Scientist: The target is the putative ABC transporter ATP-binding protein YknY, from Bacillota.

Target sequence: MIGFIFQQYNLNSKLNVLENVELPLIYRGIHEKERRARAIYSLERVGLSDRIDHMPSQLSGGQQQRVSIARALAGNPQVILADEPTGALDSKTGIEVLQFLQNLNEEGNTIVLITHDNSIAQRAKRIVRLHDGKITEDALVEKGA

Starting minibinder sequence: MKEKTVNYTFVYKGKTYNETIVIIPEDEPNPFIPIHFEMEDPIALERLKRLIVKKVTEALLSQ

The predicted pose of the binder on its target:
Amino acid sequence: MIGFIFQQYNLNSKLNVLENVELPLIYRGIHEKERRARAIYSLERVGLSDRIDHMPSQLSGGQQQRVSIARALAGNPQVILADEPTGALDSKTGIEVLQFLQNLNEEGNTIVLITHDNSIAQRAKRIVRLHDGKITEDALVEKGA
Amino acid sequence: MKEKTVNYTFVYKGKTYNETIVIIPEDEPNPFIPIHFEMEDPIALERLKRLIVKKVTEALLSQ
């Protein structure tokens, strides 16, 4: 299973926070009691347990991204694929989101992060850098030499 | 987790790039892997990102 995180959050504006986080569990056919418990747990992990009945329009961009992270986590994914997760955020809020993704990785989650944000080099032990389509840096290769 | 790689071909400004990224290394079961893009052309940047996201998704879903 892949958990997806999107730059524009991709939250359904007609659903509250809890309902948005439950969506992937509904598609998997998980019954209401279990999916609600899993969604609430995921929202606690991102620090939004006091916002579960809010609409996306009532949240900051950083909070909306945390909802999207909780949605990805609720499915217990093997890998999280984050597509420009900080691209719509100011730099301070973006650093906080990157730091949270690193914490998730330290807890045992595999994370593949797609970004053009230059601040990421300071936060990762490995970075794969593409210049105009050519790989120009891959610390794994350098470390293995 | 088994080693997972992505191969891609990308054409930009008349040049063809054929590259391979190891997204899940053999000896690192839970990696954190930023793929960072340096490209000034925003249309080409989006095209490359879409290609990489597609290839990574395919590699992660394959056996």

Colleague: All structures and binding effects here are computed, and would need experiments to confirm them.

Scientist: With the starting design as the reference, what does Asn30 to Thr do? This binder loop residue rests against the target's Gly108, and its backbone hydrogen-bonds to Asn105.

Colleague: Predicted binding is essentially unchanged. Threonine keeps both contacts, probably because a bond made through the backbone asks little of the side chain.

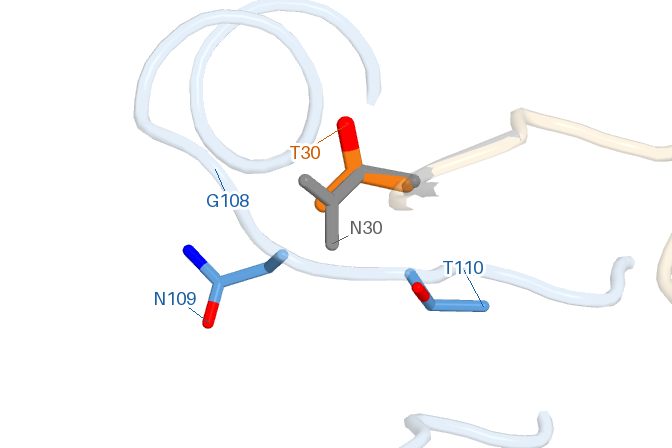
Asn30 to Thr, with the old side chain in gray, the new one in orange, and target residues Gly108, Asn109 and Thr110 in blue. The close-ups each come from a single predicted structure, whose polar contacts are dashed; the text goes by what most predictions agree on, which may be fewer bonds.

Scientist: Phe10, in the binder's first strand, only grazes the target's Asp132 and Gly133. What about Phe10 to Ile?

Colleague: The variant is predicted to bind about as well as the reference. Isoleucine settles against Gly133 while other contacts come and go, suggesting that the aromatic ring contributes little.

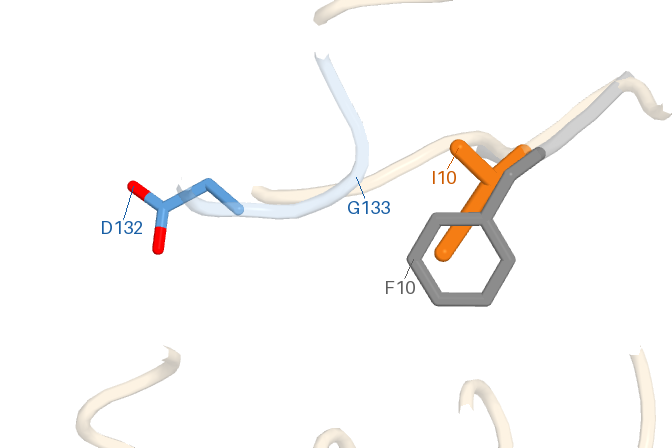
Phe10 to Ile, shown with target Asp132 and Gly133.

Scientist: In the binder's third strand, Phe32 lies against the target's Leu101, Gln102, Asn105, Ile111 and Ala124. How does Phe32 to Val fare?

Colleague: Predicted binding is much weaker. Valine reaches only Asn105 and Ala124, and binder Pro31 loses its backbone hydrogen bond to Asn105. The small side chain probably leaves empty a partly hydrophobic pocket that the ring fills.

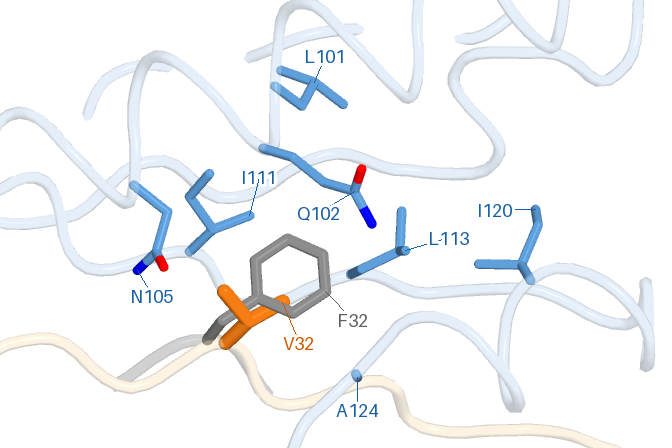
Phe32 to Val, with target Leu101, Gln102, Asn105, Ile111, Leu113, Ile120 and Ala124.

Scientist: Further along that strand, Phe37 touches the target's Ile114 and Leu130 and pairs with the backbone of Thr115. What happens with Phe37 to Leu?

Colleague: Predicted binding is improved, and this variant becomes the reference. Leucine keeps the same partners. In the binder's helix, Ile52 gains contact with target Ile114 as Lys49 loses it, and Val53 reaches target Asp83. A smaller hydrophobic side chain may let the helix settle more comfortably.

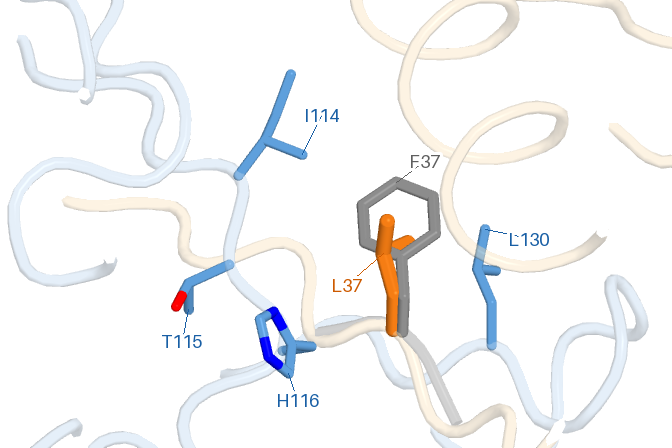
Phe37 to Leu, with target Ile114, Thr115, His116 and Leu130.

Scientist: Building on Leu37, then, what about Leu45 to Ser? That leucine, in the binder's helix, leans on target His116.

Colleague: There is no appreciable change in predicted binding. Serine hydrogen-bonds to His116, so a polar contact may make up for the lost packing.

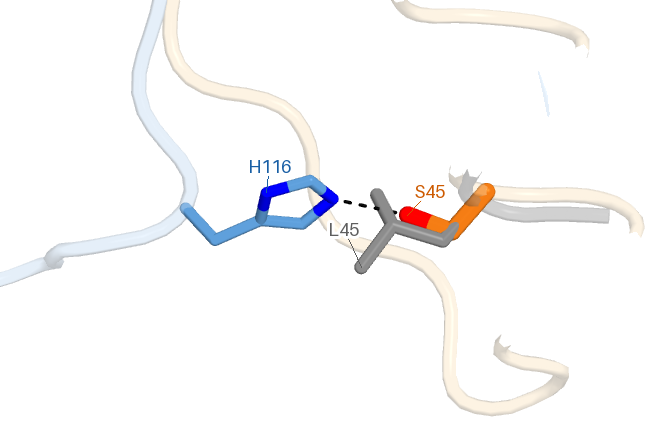
Leu45 to Ser, shown with target His116.

Scientist: Binder Ile33, in the third strand, pairs backbone to backbone with the target's Ile111 and Leu113. What does Ile33 to Trp do?

Colleague: This variant is predicted to bind worse. The backbone bonds persist, and tryptophan adds contacts with target Arg126 and Val128, while binder Pro34 shifts from Arg126 to Leu113. The bulky ring may crowd the paired strands, so extra contacts need not mean a better fit.

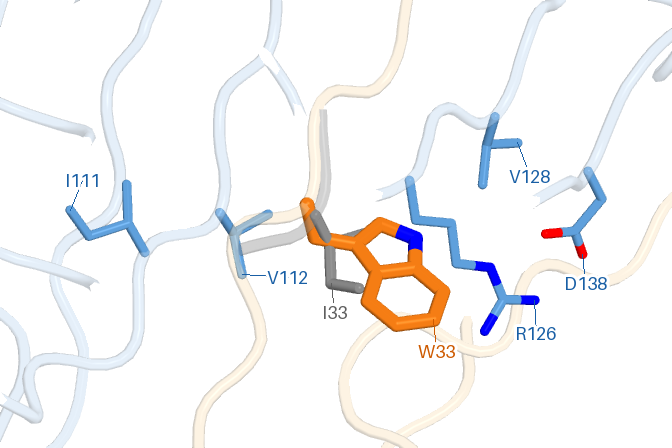
Ile33 to Trp, with target Ile111, Val112, Arg126, Val128 and Asp138.

Scientist: In the binder's second strand, Tyr17 lies over the target's Gly133 and Lys134. And Tyr17 to Arg?

Colleague: Predicted binding stays about level. Arginine holds those contacts and adds a hydrogen bond to the backbone of target Asp132. Such a bond may gain little when water could satisfy the same groups.

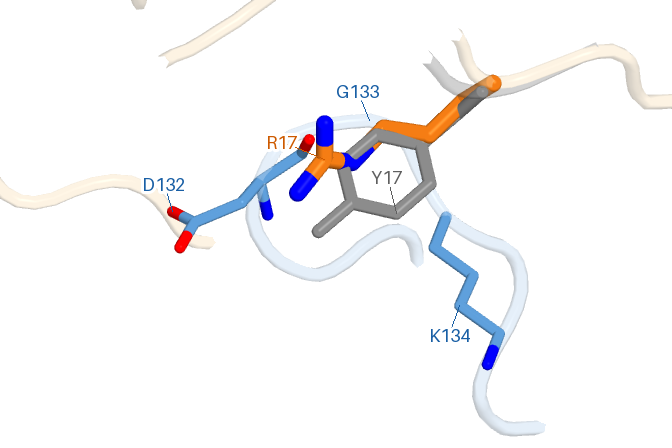
Tyr17 to Arg, with target Asp132, Gly133 and Lys134.

Scientist: On the same strand, Ile21 meets the target's Val128 and Ile135. How does Ile21 to Tyr compare?

Colleague: Predicted binding is reduced. Tyrosine still touches both, but among other shifts, binder Glu19 loses its hydrogen bond to the Ile135 backbone. This aliphatic patch seems to suit a compact hydrocarbon better than a long ring with a polar tip.

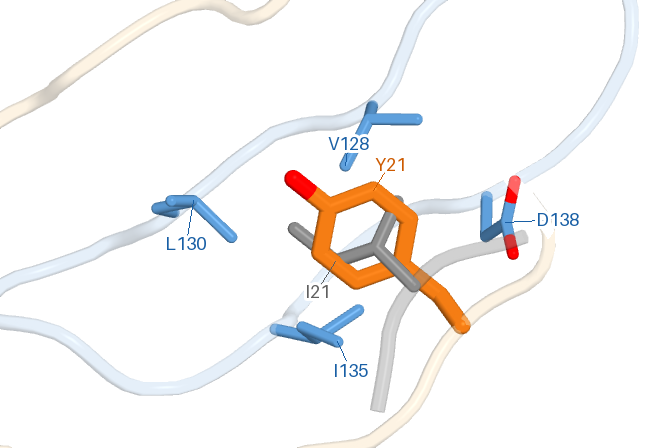
Ile21 to Tyr, with target Val128, Leu130, Ile135 and Asp138.

Scientist: Val53, in the binder's helix, touches the target's Asp83 and Ile114. What comes of Val53 to Phe?

Colleague: It is predicted to bind much like the reference. The ring retains those neighbours and extends to target Phe4, Phe6 and Leu81. There appears to be room for it, though the contacts don't explain why the wider packing brings no benefit.

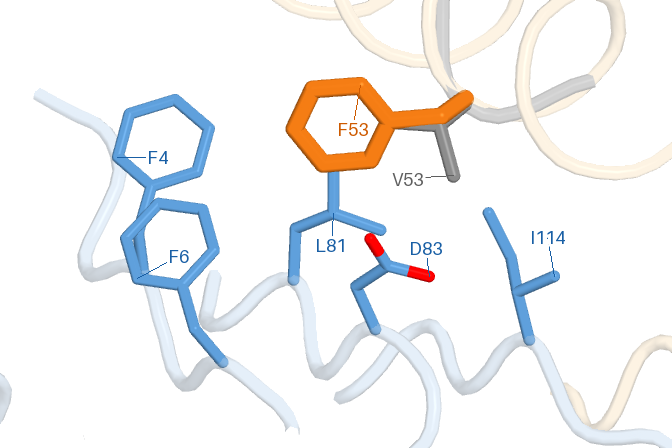
Val53 to Phe, with target Phe4, Phe6, Leu81, Asp83 and Ile114.

Scientist: Back at binder Leu45, which rests on target His116, what does Leu45 to Arg give?

Colleague: Predicted binding is effectively unchanged. Arginine also lies against His116. Since leucine, serine and arginine fare alike, this position seems fairly indifferent to size and charge.

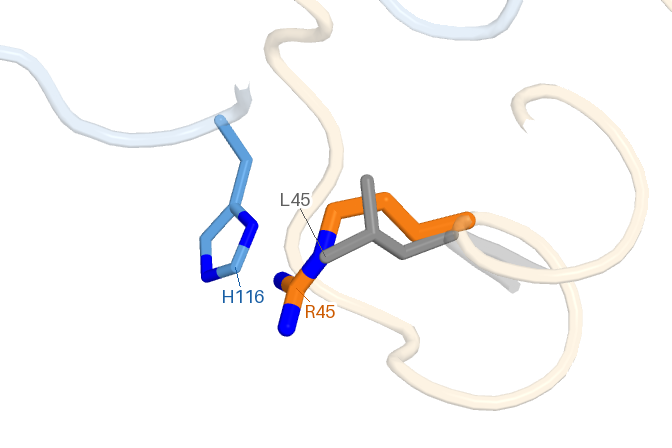
Leu45 to Arg, shown with target His116.

Scientist: Glu38, in the binder's third strand, forms a salt bridge with target Arg129, hydrogen-bonds to His131, and pairs with the backbones of Leu130 and Asp132. What about Glu38 to Asp?

Colleague: The mutation leaves predicted binding about the same. The shorter aspartate loses the salt bridge but keeps the backbone pairing and still bonds to His131. That suggests the salt bridge is dispensable.

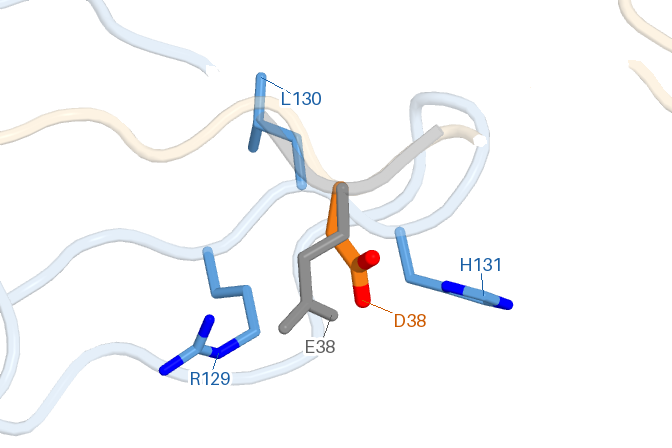
Glu38 to Asp, with target Arg129, Leu130 and His131.

Scientist: What about Val53 to Asn, where the binder's helix meets target Asp83 and Ile114?

Colleague: Predicted binding holds steady. Asparagine trades the valine's packing for a hydrogen bond to Asp83. With both acidic and hydrophobic neighbours, this site apparently accepts valine, phenylalanine or asparagine on similar terms.

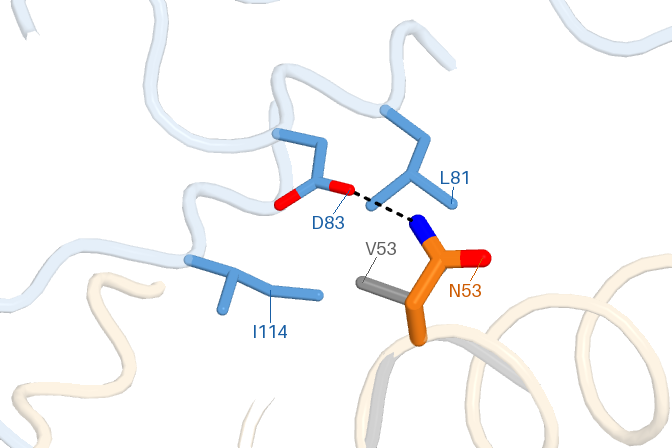
Val53 to Asn, with target Leu81, Asp83 and Ile114.

Scientist: In the binder's loop, Asn30 still touches target Gly108 and bonds through its backbone to Asn105. How does Asn30 to Phe do?

Colleague: It is predicted to bind about equally well. Phenylalanine preserves those contacts and also reaches target Asn109. As with threonine, the backbone seems to matter more than the side chain.

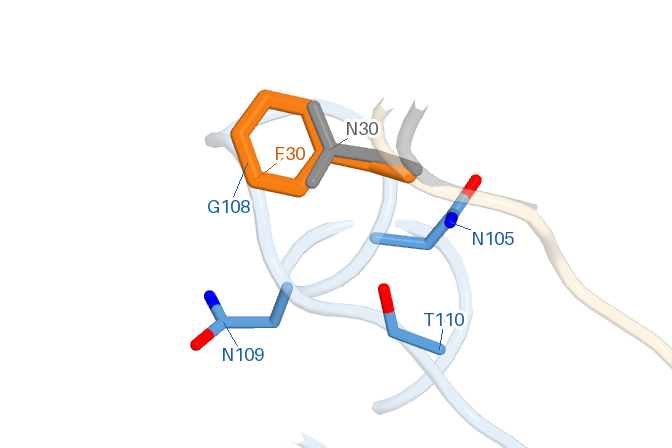
Asn30 to Phe, with target Asn105, Gly108, Asn109 and Thr110.

Scientist: Tyr12, in the binder's first strand, sits against target Asp132. What is the effect of Tyr12 to Ser?

Colleague: Predicted binding is about unchanged. Serine still touches Asp132, and binder Lys13 gains a salt bridge to that aspartate. Either the ring adds little or the new charge pair offsets its loss.

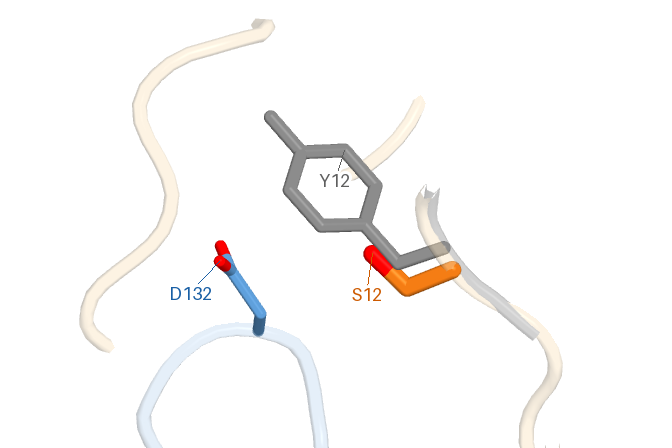
Tyr12 to Ser, shown with target Asp132.

Scientist: His36, in the binder's third strand, touches target His116, Ile120 and Ile127, hydrogen-bonds to Asn118 and Arg129, and pairs with the backbones of Val128 and Leu130. What happens with His36 to Tyr?

Colleague: Predicted binding is comparable to the reference. Tyrosine keeps the packing, the backbone pairing and the Asn118 bond, and reaches target Asp117, but gives up the hydrogen bond to Arg129. One polar aromatic ring can apparently stand in for the other.

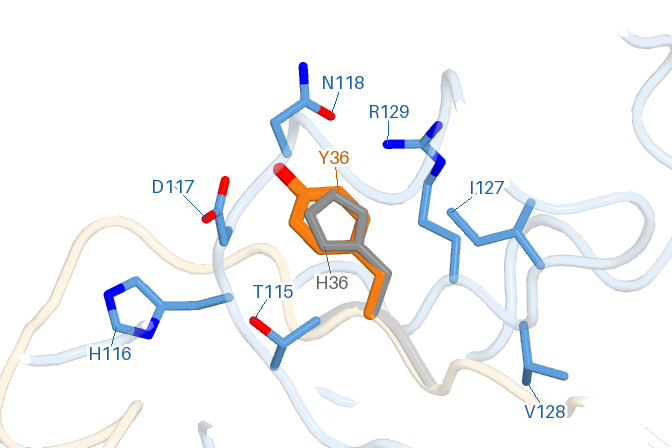
His36 to Tyr, with target Thr115, His116, Asp117, Asn118, Ile127, Val128 and Arg129.

Scientist: Thr20, in the binder's second strand, only brushes target Ile135. And Thr20 to Trp?

Colleague: That variant is predicted to bind far worse. Tryptophan also scarcely meets Ile135, and the small contact shifts elsewhere don't explain such a loss. Threonine favors strands, so replacing it might disturb the binder's own fold, but that is conjecture.

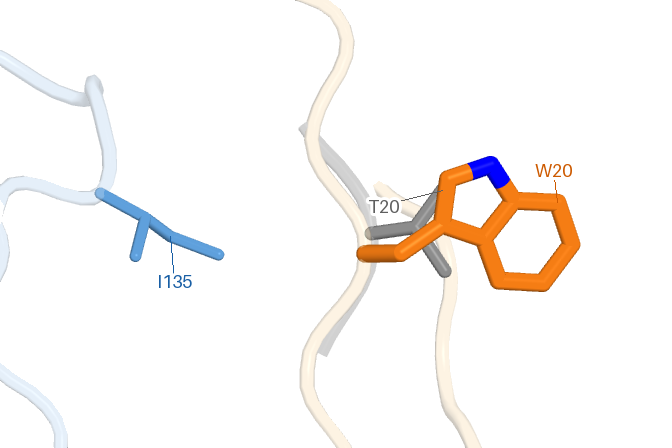
Thr20 to Trp, shown with target Ile135.

Scientist: In the current reference, Phe10 of the binder's first strand rests on target Asp132 and Gly133. What does Phe10 to Val do?

Colleague: It makes little difference to predicted binding. Valine touches only Gly133, and binder Tyr17 loses contact with that glycine. This echoes isoleucine and suggests that a smaller hydrophobic residue is enough.

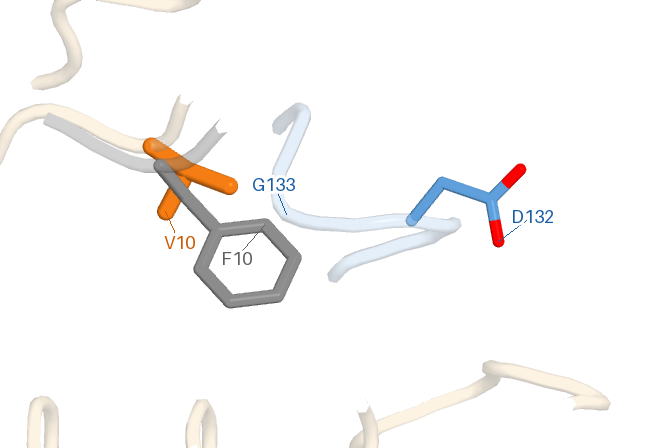
Phe10 to Val, with target Asp132 and Gly133.

Scientist: Ile24, in the binder's second strand, has only glancing contact with target Thr110 and Val112. What about Ile24 to Leu?

Colleague: Predicted binding remains much the same. Leucine just skims Thr110. Moving a branch in a side chain so loosely engaged probably alters little.

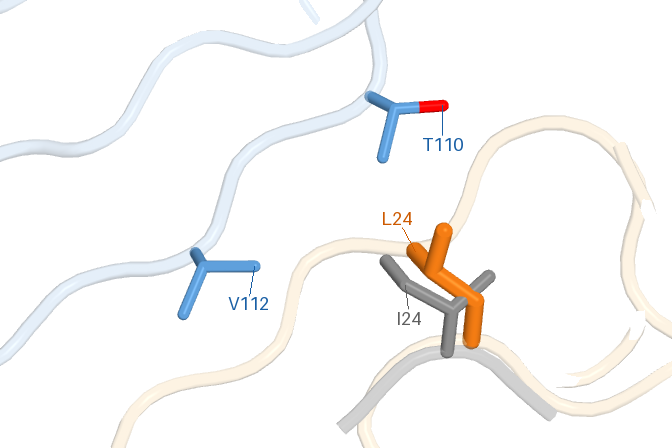
Ile24 to Leu, with target Thr110 and Val112.

Scientist: Pro34, in the binder's third strand, touches target Ile120, Arg126 and Ile127 and pairs with the backbone of Val128. How does Pro34 to Ala fare?

Colleague: Predicted binding is stronger, making this the new reference. Alanine nestles against target Leu113 and Ala121, keeps the Val128 pairing and adds a backbone hydrogen bond with Arg126. Nearby, binder Phe32 exchanges target Leu101 for Leu113 and Arg123, and binder Asn30 gains a backbone bond to target Lys125. Proline has no amide hydrogen to donate and fits poorly within a strand, so alanine probably allows more regular pairing.

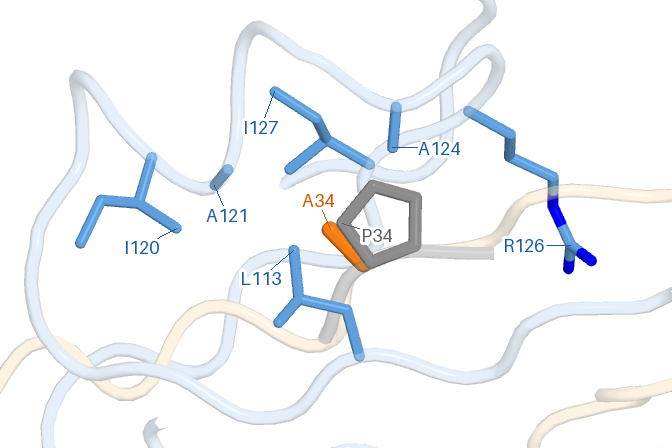
Pro34 to Ala, with target Leu113, Ile120, Ala121, Ala124, Arg126 and Ile127.

Scientist: Which design is the best overall?

Colleague: The one carrying Phe37 to Leu and Pro34 to Ala, and no other mutation. It is predicted to bind far better than the start, and its interface is modelled with confidence.

Final sequence: MKEKTVNYTFVYKGKTYNETIVIIPEDEPNPFIAIHLEMEDPIALERLKRLIVKKVTEALLSQ

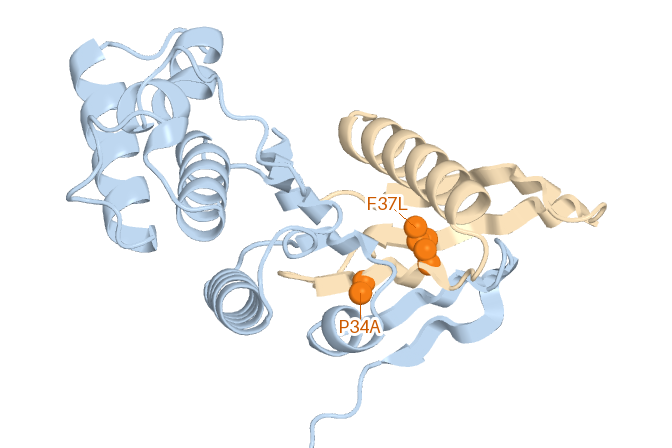
The final complex, with the target in pale blue, the binder in pale orange, and the side chains of Ala34 and Leu37 as orange spheres.

Scientist: So what does this target want from a binder?

Colleague: The predictions favor a binder strand, residues 32 to 38, that pairs along both edges: with target Ile111 to Thr115 on one side, and Lys125 to Asp132 on the other. Along it, they favor a large aromatic at 32, isoleucine over bulky tryptophan at 33, a small residue with a free backbone amide at 34, and leucine over phenylalanine at 37. Histidine or tyrosine serves at 36, and either acidic residue at 38. Beside that strand, compact binder Ile21 suits the target's Val128 and Ile135, while the binder's helix covers hydrophobic target residues including Ile2, Phe4, Leu81 and Ile114.

Binder positions 10, 12, 17, 24, 30, 45 and 53 accept the substitutions tried without predicted gain, even where contacts are added. The things to avoid are shrinking Phe32, interrupting the paired strand with proline at 34, and placing large aromatics at 20, 21 or 33.